A tryptophan, the only one in the target, lay on a strand at the edge of the binding site, which also took in a helix and a loop near the end of the chain. The target was a DUF5678 domain-containing protein from the Microgenomates group, and the binder was a nanobody, numbered here sequentially along its chain. All structures and all shifts in binding were computed, and none was confirmed by measurement.

Target sequence: MTTKKKLSNYQYFLKADTSGYEGQWIAIADAKIVDHGRKADTVYYRVKKKYPGSDISLAKIPREGDLIYDLF

Starting nanobody: EVQLVESGGGLVQPGGSLRLSCAASDYTSSTYTMGWYRQAPGKGREFVAAIYSDGNTDYADSVKGRFTISRDNSKNTVYLQMNSLRAEDTAVYYCAAFRPSGFFLRYWGQGTQVTVSS

Structure prediction before any mutation:
Amino acid sequence: MTTKKKLSNYQYFLKADTSGYEGQWIAIADAKIVDHGRKADTVYYRVKKKYPGSDISLAKIPREGDLIYDLF
Amino acid sequence: EVQLVESGGGLVQPGGSLRLSCAASDYTSSTYTMGWYRQAPGKGREFVAAIYSDGNTDYADSVKGRFTISRDNSKNTVYLQMNSLRAEDTAVYYCAAFRPSGFFLRYWGQGTQVTVSS
């Protein structure tokens, strides 16, 4: 629960310049990009270890023209 | 699959107005956060406006008071009303839809050109 309105990871993602991360996953903690890489699980667990108390969000940054499907 | 199709771009004089439309695939506009972005030649794609699934909106400082994002859920369409247009608003405008849960993912439309010129 936030005690005062602050930029969520999602709101940060909406506004962030993600150029340069195409084809990669990025990790967002405390409304900033803190890591990136080609494999989501590697990035997630690395950030989770480094920022254990933070709310961590992952984003996929597709290359132009990549097909994108929701994962089930 | 999320599909987004922008329309409404064109040539307009400074001080003029345009309304951009983004037709989205079924129920996307009502369940996704939707946004507008723009890209001028030689520059990166920049945030313009967003409308969240709860109806709250957010704007880049450069467009506040001039642009209004809205949506019509019955038509699954998002709009960008652009007033008091300036030459620096010239860009390709892109509609975006943001995955509502799970990992973050942004879907892009193909873009529509807006040119503000006398």
């Amino acid at each position: 629960m936030t005690t005062k309105k602050k930029l969520s990871n999602y709101q940060y993602f909406l506004k962030a310049d993600t150029s340069g991360y195409e084809g990669q996953w990025i990790a967002i903690a405390d409304a900033k990009i803190v890591d990136h890489g080609r494999k989501a699980d590697t990035v997630y667990y690395r950030v989770k270890k480094k920022y254990p108390g933070s709310d961590i969000s992952l984003a996929k940054i597709p290359r132009e023209g990549d097909l994108i499907y929701d994962l089930f | 699959e999320v599909q987004l199709v922008e329309s409404g771009g064109g040539l307009v004089q400074p001080g003029g107005s345009l309304r951009l439309s983004c037709a989205a695939s079924d129920y996307t506009s009502s369940t996704y956060t939707m946004g507008w972005y723009r890209q001028a030649p030689g520059k990166g794609r920049e945030f313009v406006a967003a409308i969240y699934s709860d109806g709250n909106t957010d704007y880049a400082d450069s467009v506040k008071g001039r642009f209004t994002i809205s949506r019509d859920n019955s038509k699954n369409t998002v709009y960008l009303q652009m007033n008091s247009l300036r030459a620096e608003d010239t860009a390709v405008y892109y509609c975006a839809a943001f995955r509502p849960s799970g990992f973050f993912l942004r879907y892009w439309g193909q873009g529509t050109q807006v040119t503000v010129s006398s």

Each round changed the best design so far, called the reference, and compared the variant with it. The starting nanobody was the first reference.

Round 1 made Phe103Ile, Phe104Ile and Leu105Ile in the binder's CDR3. Phe103 had rested on the target's Trp25, Leu58, Lys60 and Leu71, and Leu105 on its Lys60, Pro62 and Ile68. Phe104 had nestled among target Asn9, Tyr10, Phe13, Ile28, Ser57 and Ala59, with backbone hydrogen bonds to target Leu58 and Lys60. By the model's reckoning, the variant was a much weaker binder than the reference. It had no reliable pose. Isoleucine is hydrophobic, but probably could not fill the space left by the rings.

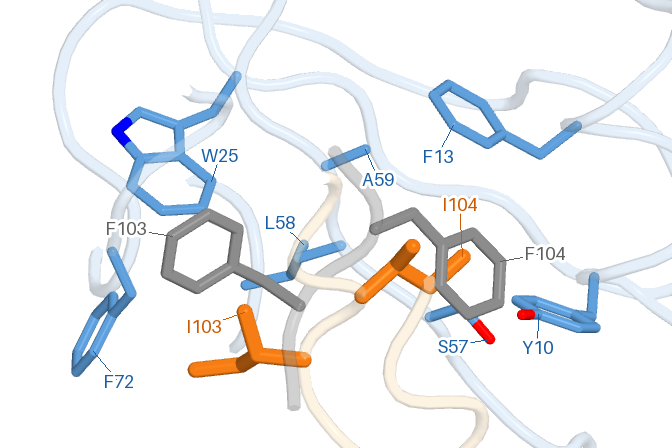
Phe104Ile and Phe103Ile near target Tyr10, Phe13, Trp25 and Leu58, with old side chains gray, new ones orange and target residues blue. Here and below, any dashes link polar atoms that lie close in one sampled model; the text follows the consensus of the predictions, so the two can differ.

Round 2 combined Asp58Tyr, Phe103Ile and Phe104Tyr. The binder's Asp58, in CDR2, had formed a salt bridge with target Lys15, while the phenylalanines lay against the target's helix and strands. The predicted result was a large loss of binding, with no dependable placement. Tyrosine kept a ring at 104, but its hydroxyl may have been hard to bury, and the other changes could also have been responsible.

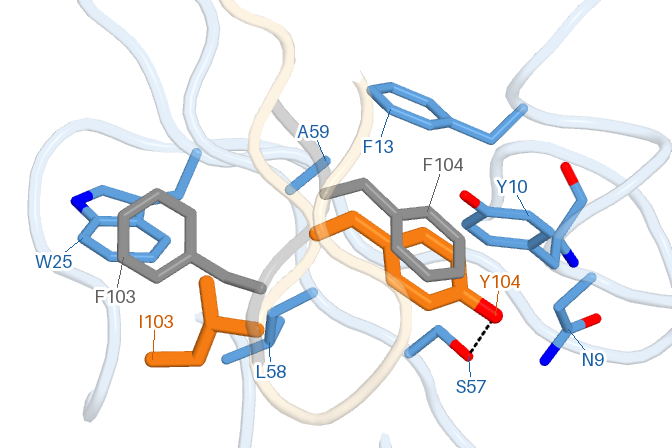
Phe104Tyr and Phe103Ile beside target Asn9, Tyr10, Phe13 and Trp25.

Round 3 tried Tyr32Asp and Leu105Ala. Binder Tyr32, in CDR1, had only grazed target Asp70, and Leu105 had covered target Lys60, Pro62 and Ile68. The computed verdict was far poorer binding, and the complex was left uncertain. Alanine would offer little surface for packing, and the new aspartate might have been repelled by Asp70.

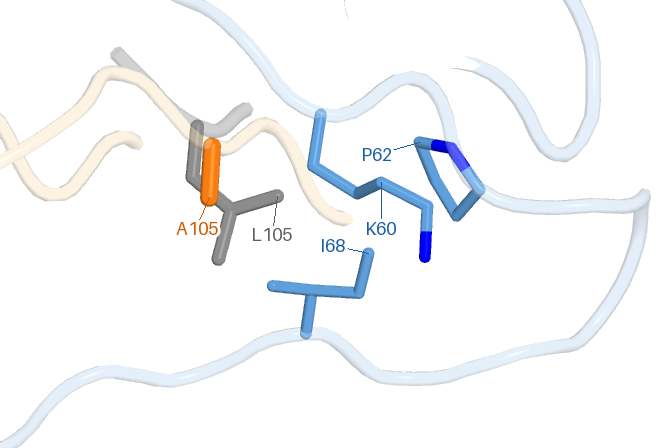
Leu105Ala with target Lys60, Pro62 and Ile68.

Round 4 paired Tyr52Trp with Phe103Gly. Binder Tyr52 had leaned on Tyr10 and Leu14 of the target's helix, and Phe103 on the patch around target Trp25. Predicted binding fell steeply, and no trustworthy pose emerged. Glycine removed the side chain at 103 and probably loosened the loop, while tryptophan may have crowded the helix.

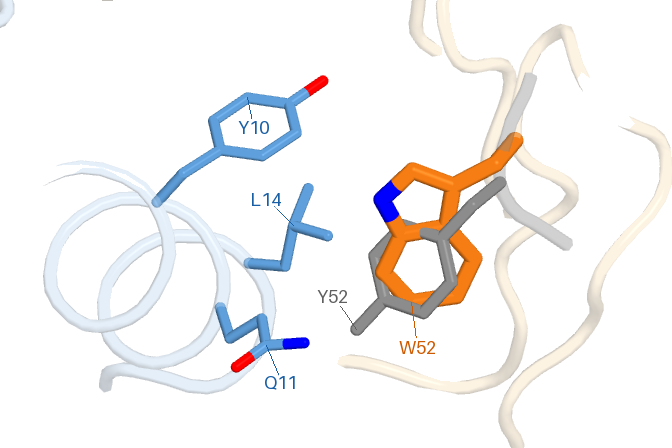
Tyr52Trp next to target Tyr10, Gln11 and Leu14.

Round 5 introduced Tyr32Phe, Thr33Val and Phe104Gln. Binder Tyr32 had skimmed target Asp70, Thr33 had hydrogen bonded to target Tyr10 and touched it and Leu14, and Phe104 had sat between helix and strands. The model judged this a much weaker binder and could not place it with confidence. Valine has threonine's shape without its hydroxyl, and glutamine would put a polar amide in a largely hydrophobic pocket, so either could have been costly.

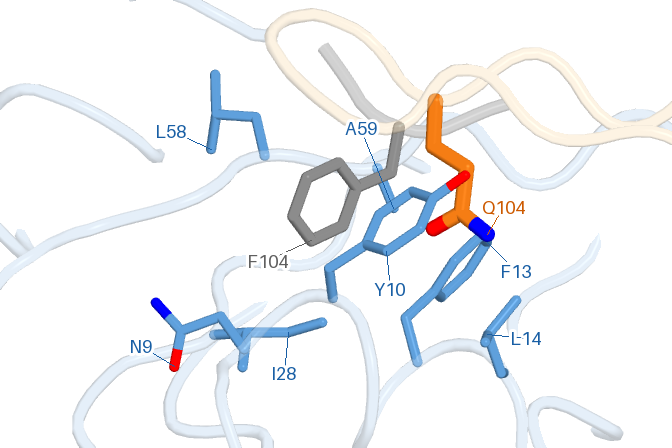
Phe104Gln, laid onto the earlier design's pose, among target Tyr10, Phe13, Ile28 and Ala59.

Round 6 made Thr28Ile and Arg99Gly. Binder Thr28 had no lasting contact with the target, whereas Arg99 had formed a salt bridge with target Asp70. The prediction was a large loss relative to the reference, without a settled pose. Glycine was the likelier cause, since it removed a long charged side chain and would make the base of CDR3 more flexible.

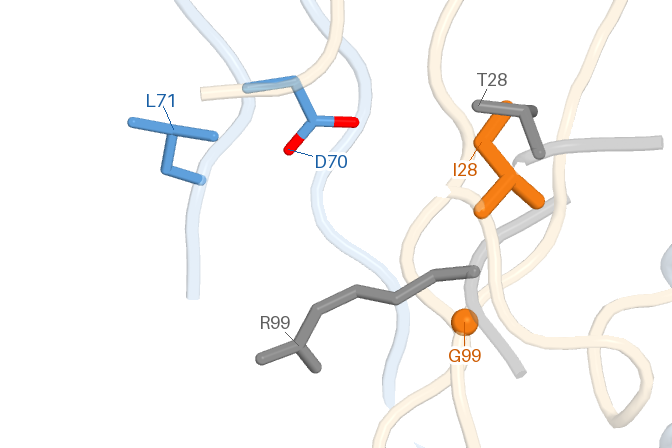
Arg99Gly and Thr28Ile with target Asp70 and Leu71.

Round 7 joined Thr33Ile to Arg99Pro, replacing the binder residues that had hydrogen bonded to target Tyr10 and paired with target Asp70. The modelled outcome was far poorer binding, with no credible arrangement of the two chains. Neither new side chain could supply those polar interactions, and proline may also have bent the loop.

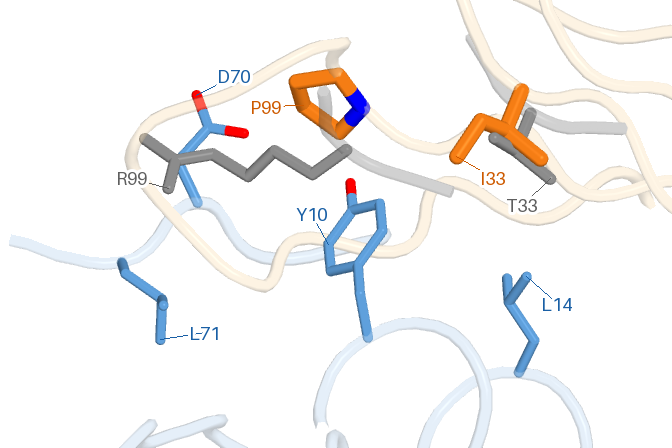
Thr33Ile and Arg99Pro near target Tyr10, Leu14, Asp70 and Leu71.

Round 8 brought Thr33Ser, Tyr52Val and Phe103Met. Binder Thr33 and Tyr52 had both met target Tyr10 and Leu14, and Phe103 had lain against the Trp25 patch. Expected binding dropped sharply, and the pose was unresolved. Serine kept a hydroxyl and methionine kept hydrophobic character, but together the changes removed a methyl group and two rings, perhaps leaving the fit too loose.

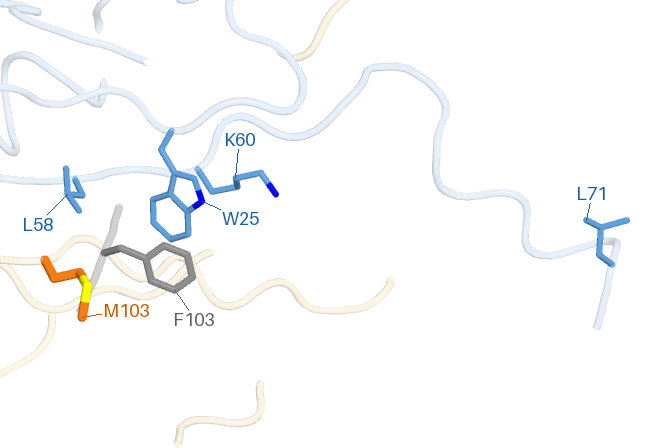
Phe103Met beside target Trp25, Leu58, Lys60 and Leu71.

Round 9 tested Tyr32Gln, Phe103Glu and Phe104Val. Binder Tyr32 had brushed target Asp70, while the phenylalanines had spanned the surface from target Phe13 to Trp25. By the model's estimate, the variant bound much more weakly, and its position was unreliable. Although target Lys60 offered a positive charge, glutamate probably suited the surrounding hydrophobic surface poorly, and valine would underfill the neighboring pocket.

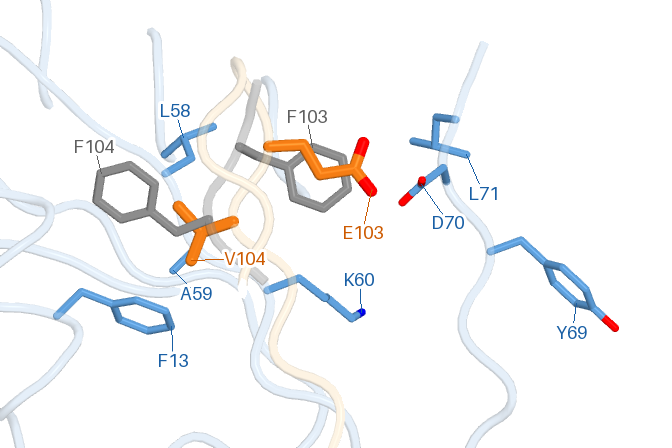
Phe104Val and Phe103Glu, laid onto the earlier design's pose, near target Phe13, Leu58, Lys60 and Asp70.

Round 10 combined Asp58Trp, Phe104Tyr and Leu105Lys. Binder Asp58 had paired with target Lys15, Phe104 had filled the pocket by target Phe13, and Leu105 had touched target Lys60, Pro62 and Ile68. The calculation gave a large loss of binding and no firm pose. Lysine would bring a positive charge close to Lys60, although the added bulk at 58 or 104 could also have mattered.

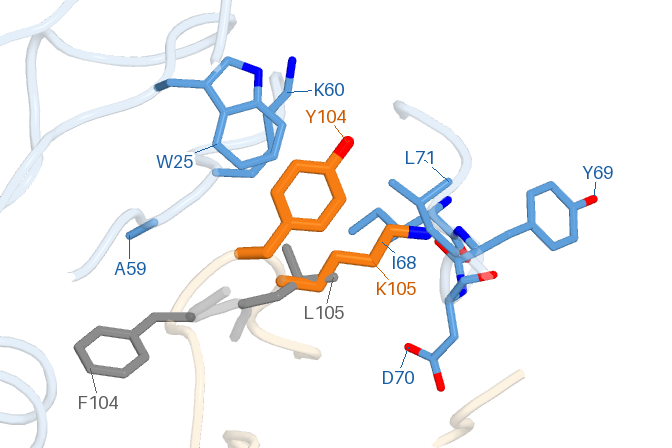
Phe104Tyr and Leu105Lys, laid onto the earlier design's pose, near target Trp25, Ala59, Lys60 and Ile68.

Round 11 made Tyr52His, Phe98Ile and Leu105Ile. Binder Tyr52 had rested on target Tyr10 and Leu14, Phe98 on those and Phe13, and Leu105 on target Lys60, Pro62 and Ile68. The predicted verdict was improved binding, and all three changes entered the reference.

His52 only grazed the helix, Ile98 kept the phenylalanine's partners, and Ile105 held Lys60 and Pro62 but not Ile68. Binder Pro100 now reached target Tyr10, and Arg106 gained a hydrogen bond to the backbone of target Leu14. The salt bridge from binder Asp58 disappeared, and Arg99 retained only a faint touch on target Asp70, so neither charge pair seemed essential. Smaller side chains may have let CDR3 settle against the helix, though no single change could be credited. The result also pointed to the phenylalanine replacements as the trouble in round 1.

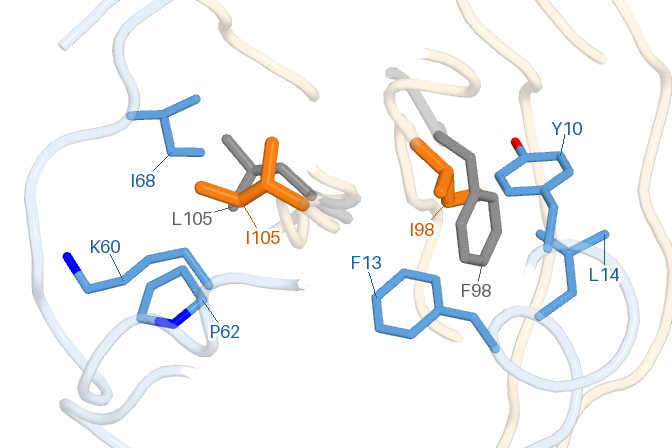
Leu105Ile and Phe98Ile with target Tyr10, Phe13, Leu14, Lys60, Pro62 and Ile68.

Round 12 tried Ile98Leu, Arg99Tyr and Phe103Tyr. In the new reference, binder Ile98 had contacted target Tyr10, Phe13 and Leu14, Arg99 had skimmed target Tyr10, Asp70 and Leu71, and Phe103 had lain on target Trp25, Leu58 and Lys60. Computed binding went down a long way. Leu98 lost Tyr10 and Tyr99 found no stable partner, while Tyr103 kept the old ring's contacts. Binder Phe47 and Ala50 now met target Leu14, suggesting that the helix had shifted in response to the changes at 98 or 99.

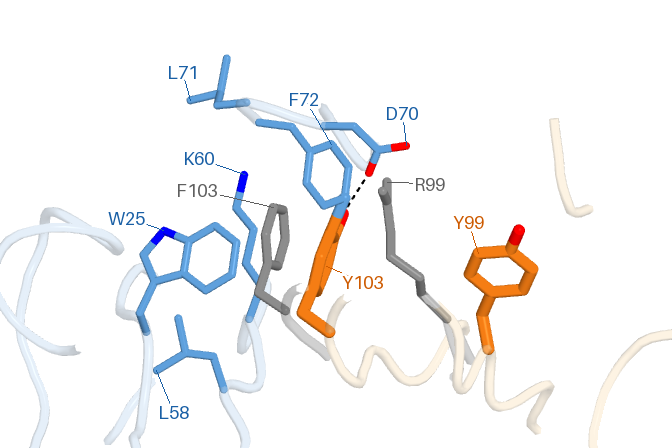
Phe103Tyr and Arg99Tyr near target Trp25, Leu58, Lys60, Asp70 and Leu71.

Round 13 paired Thr28Ile with Phe103Tyr. Binder Thr28 had made no regular contact, and Phe103 had covered target Trp25, Leu58 and Lys60. By the model's reckoning, the variant was a stronger binder, and it became the reference. Tyr103 preserved the ring's packing and added a hydrogen bond to target Asp70. Binder Ile28 reached target Leu71, and binder Glu1 met target Leu67. Both changes plausibly helped hold the target's terminal loop. Each had appeared in a losing variant, which suggested that their companions there had done the harm.

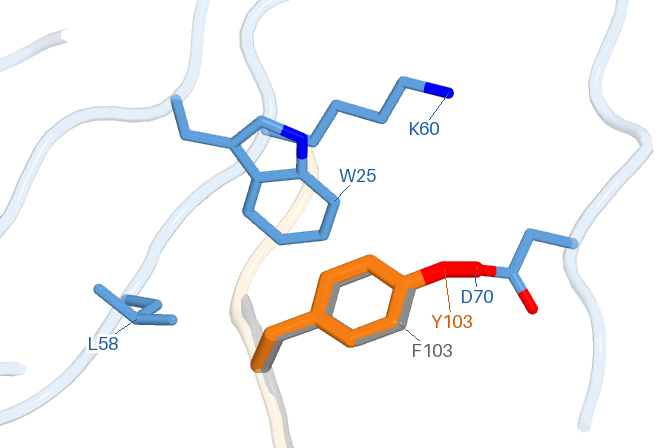
Phe103Tyr with target Trp25, Leu58, Lys60 and Asp70.

Round 14 made Ser29Val and Asp54Asn, at binder positions without persistent target contacts. The predicted result was a loss relative to the reference, milder than the earlier losses. Neither new residue engaged the target, but binder Ile28 came away from target Leu71. Valine may have disturbed its neighbor in CDR1, though the contacts did not establish a cause.

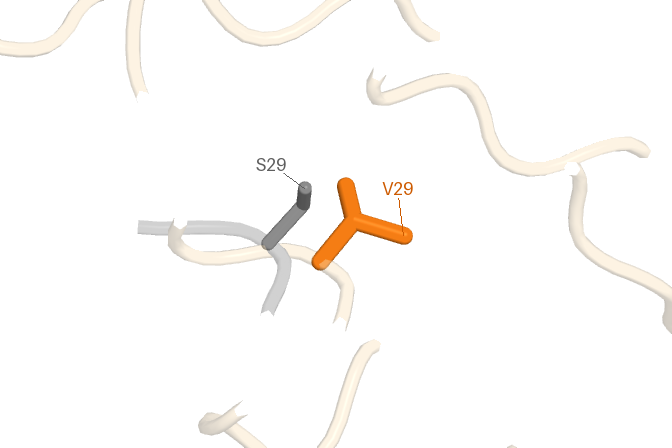
Ser29Val, with no target residue close enough to be drawn.

Round 15 introduced Ile28Leu, Ile98Leu and Tyr103Trp. Binder Ile28 had touched target Leu71, Ile98 had lain on the helix, and Tyr103 had combined packing on target Trp25, Leu58 and Lys60 with its bond to Asp70. The modelled outcome was far poorer binding. Leu28 lost its contact, Trp103 kept only Trp25 and Leu58, and binder Ile105 left Lys60. Leu98 retained the helix contacts, but binder Phe47, Ala50 and Asp58 now met target Leu14. That echoed round 12, hinting that leucine at 98 altered how the helix sat, while tryptophan may have been too large for its place.

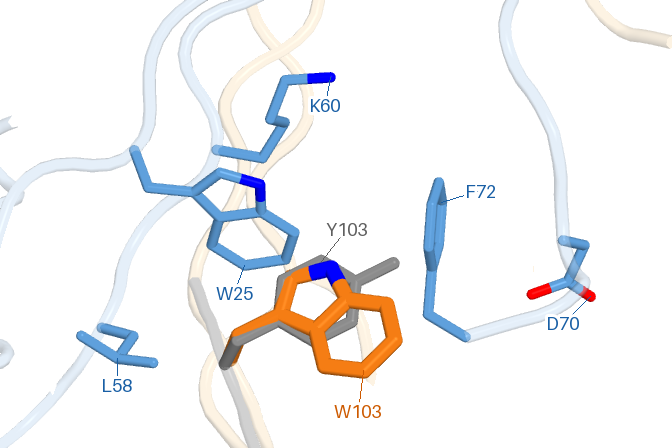
Tyr103Trp beside target Trp25, Leu58, Lys60, Asp70 and Phe72.

Round 16 combined Tyr27Ala and Arg106Pro. Binder Tyr27 had lightly touched target Leu71 and Phe72. Arg106 had rested on target Phe13 and hydrogen bonded to Thr18 and the backbone of Phe13, Leu14 and Ala16. Predicted binding fell far below the reference, with no convincing pose. Proline could donate none of those bonds and might have distorted CDR3, making it the more likely cause.

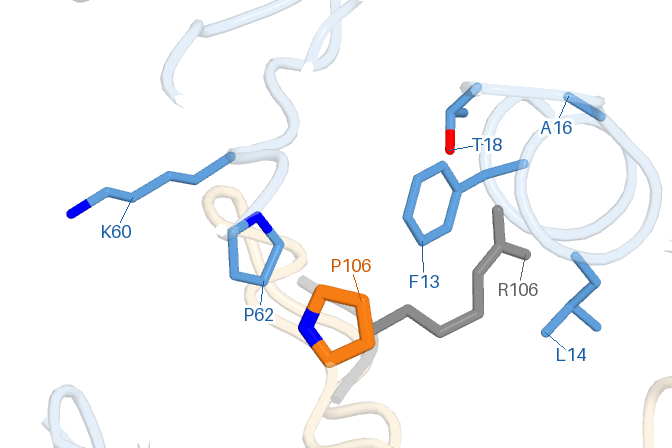
Arg106Pro, laid onto the earlier design's pose, near target Phe13, Leu14, Ala16 and Thr18.

The best design overall came from round 13 and carried Thr28Ile, Tyr52His, Phe98Ile, Phe103Tyr and Leu105Ile. It was predicted to bind better than the starting nanobody, with a confidently modelled interface.

Final nanobody: EVQLVESGGGLVQPGGSLRLSCAASDYISSTYTMGWYRQAPGKGREFVAAIHSDGNTDYADSVKGRFTISRDNSKNTVYLQMNSLRAEDTAVYYCAAIRPSGYFIRYWGQGTQVTVSS

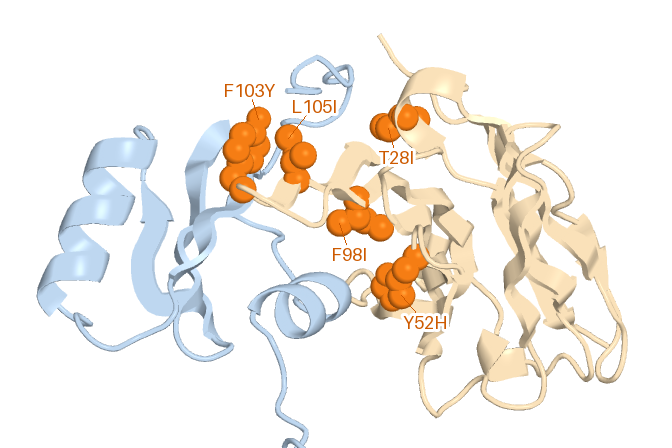
The final complex, with the target pale blue, the binder pale orange and side chains that differ from the start as orange spheres.

For this target, the predictions favored an interface carried mainly by the binder's CDR3. They favored phenylalanine at 104, between the target's helix and strands, and tyrosine at 103, packing on target Trp25 while bonding to Asp70. Isoleucine suited 98, against the helix, and 105, against target Lys60 and Pro62. Arginine at 106 supplied hydrogen bonds at the helix's end. Outside CDR3, the preferred design had isoleucine at 28 on target Leu71, threonine at 33 bonding to target Tyr10, and framework Tyr37 bonding to the backbone of target Leu14.

The predictions disfavored variants that replaced Phe104, Thr33, Arg99 or Arg106, put a nonaromatic residue or tryptophan at 103, used leucine at 98, or placed alanine or lysine at 105. Because changes always came in groups, these were cautions about combinations, with the most repeated evidence pointing to keeping a six-membered aromatic ring at 103 and phenylalanine at 104.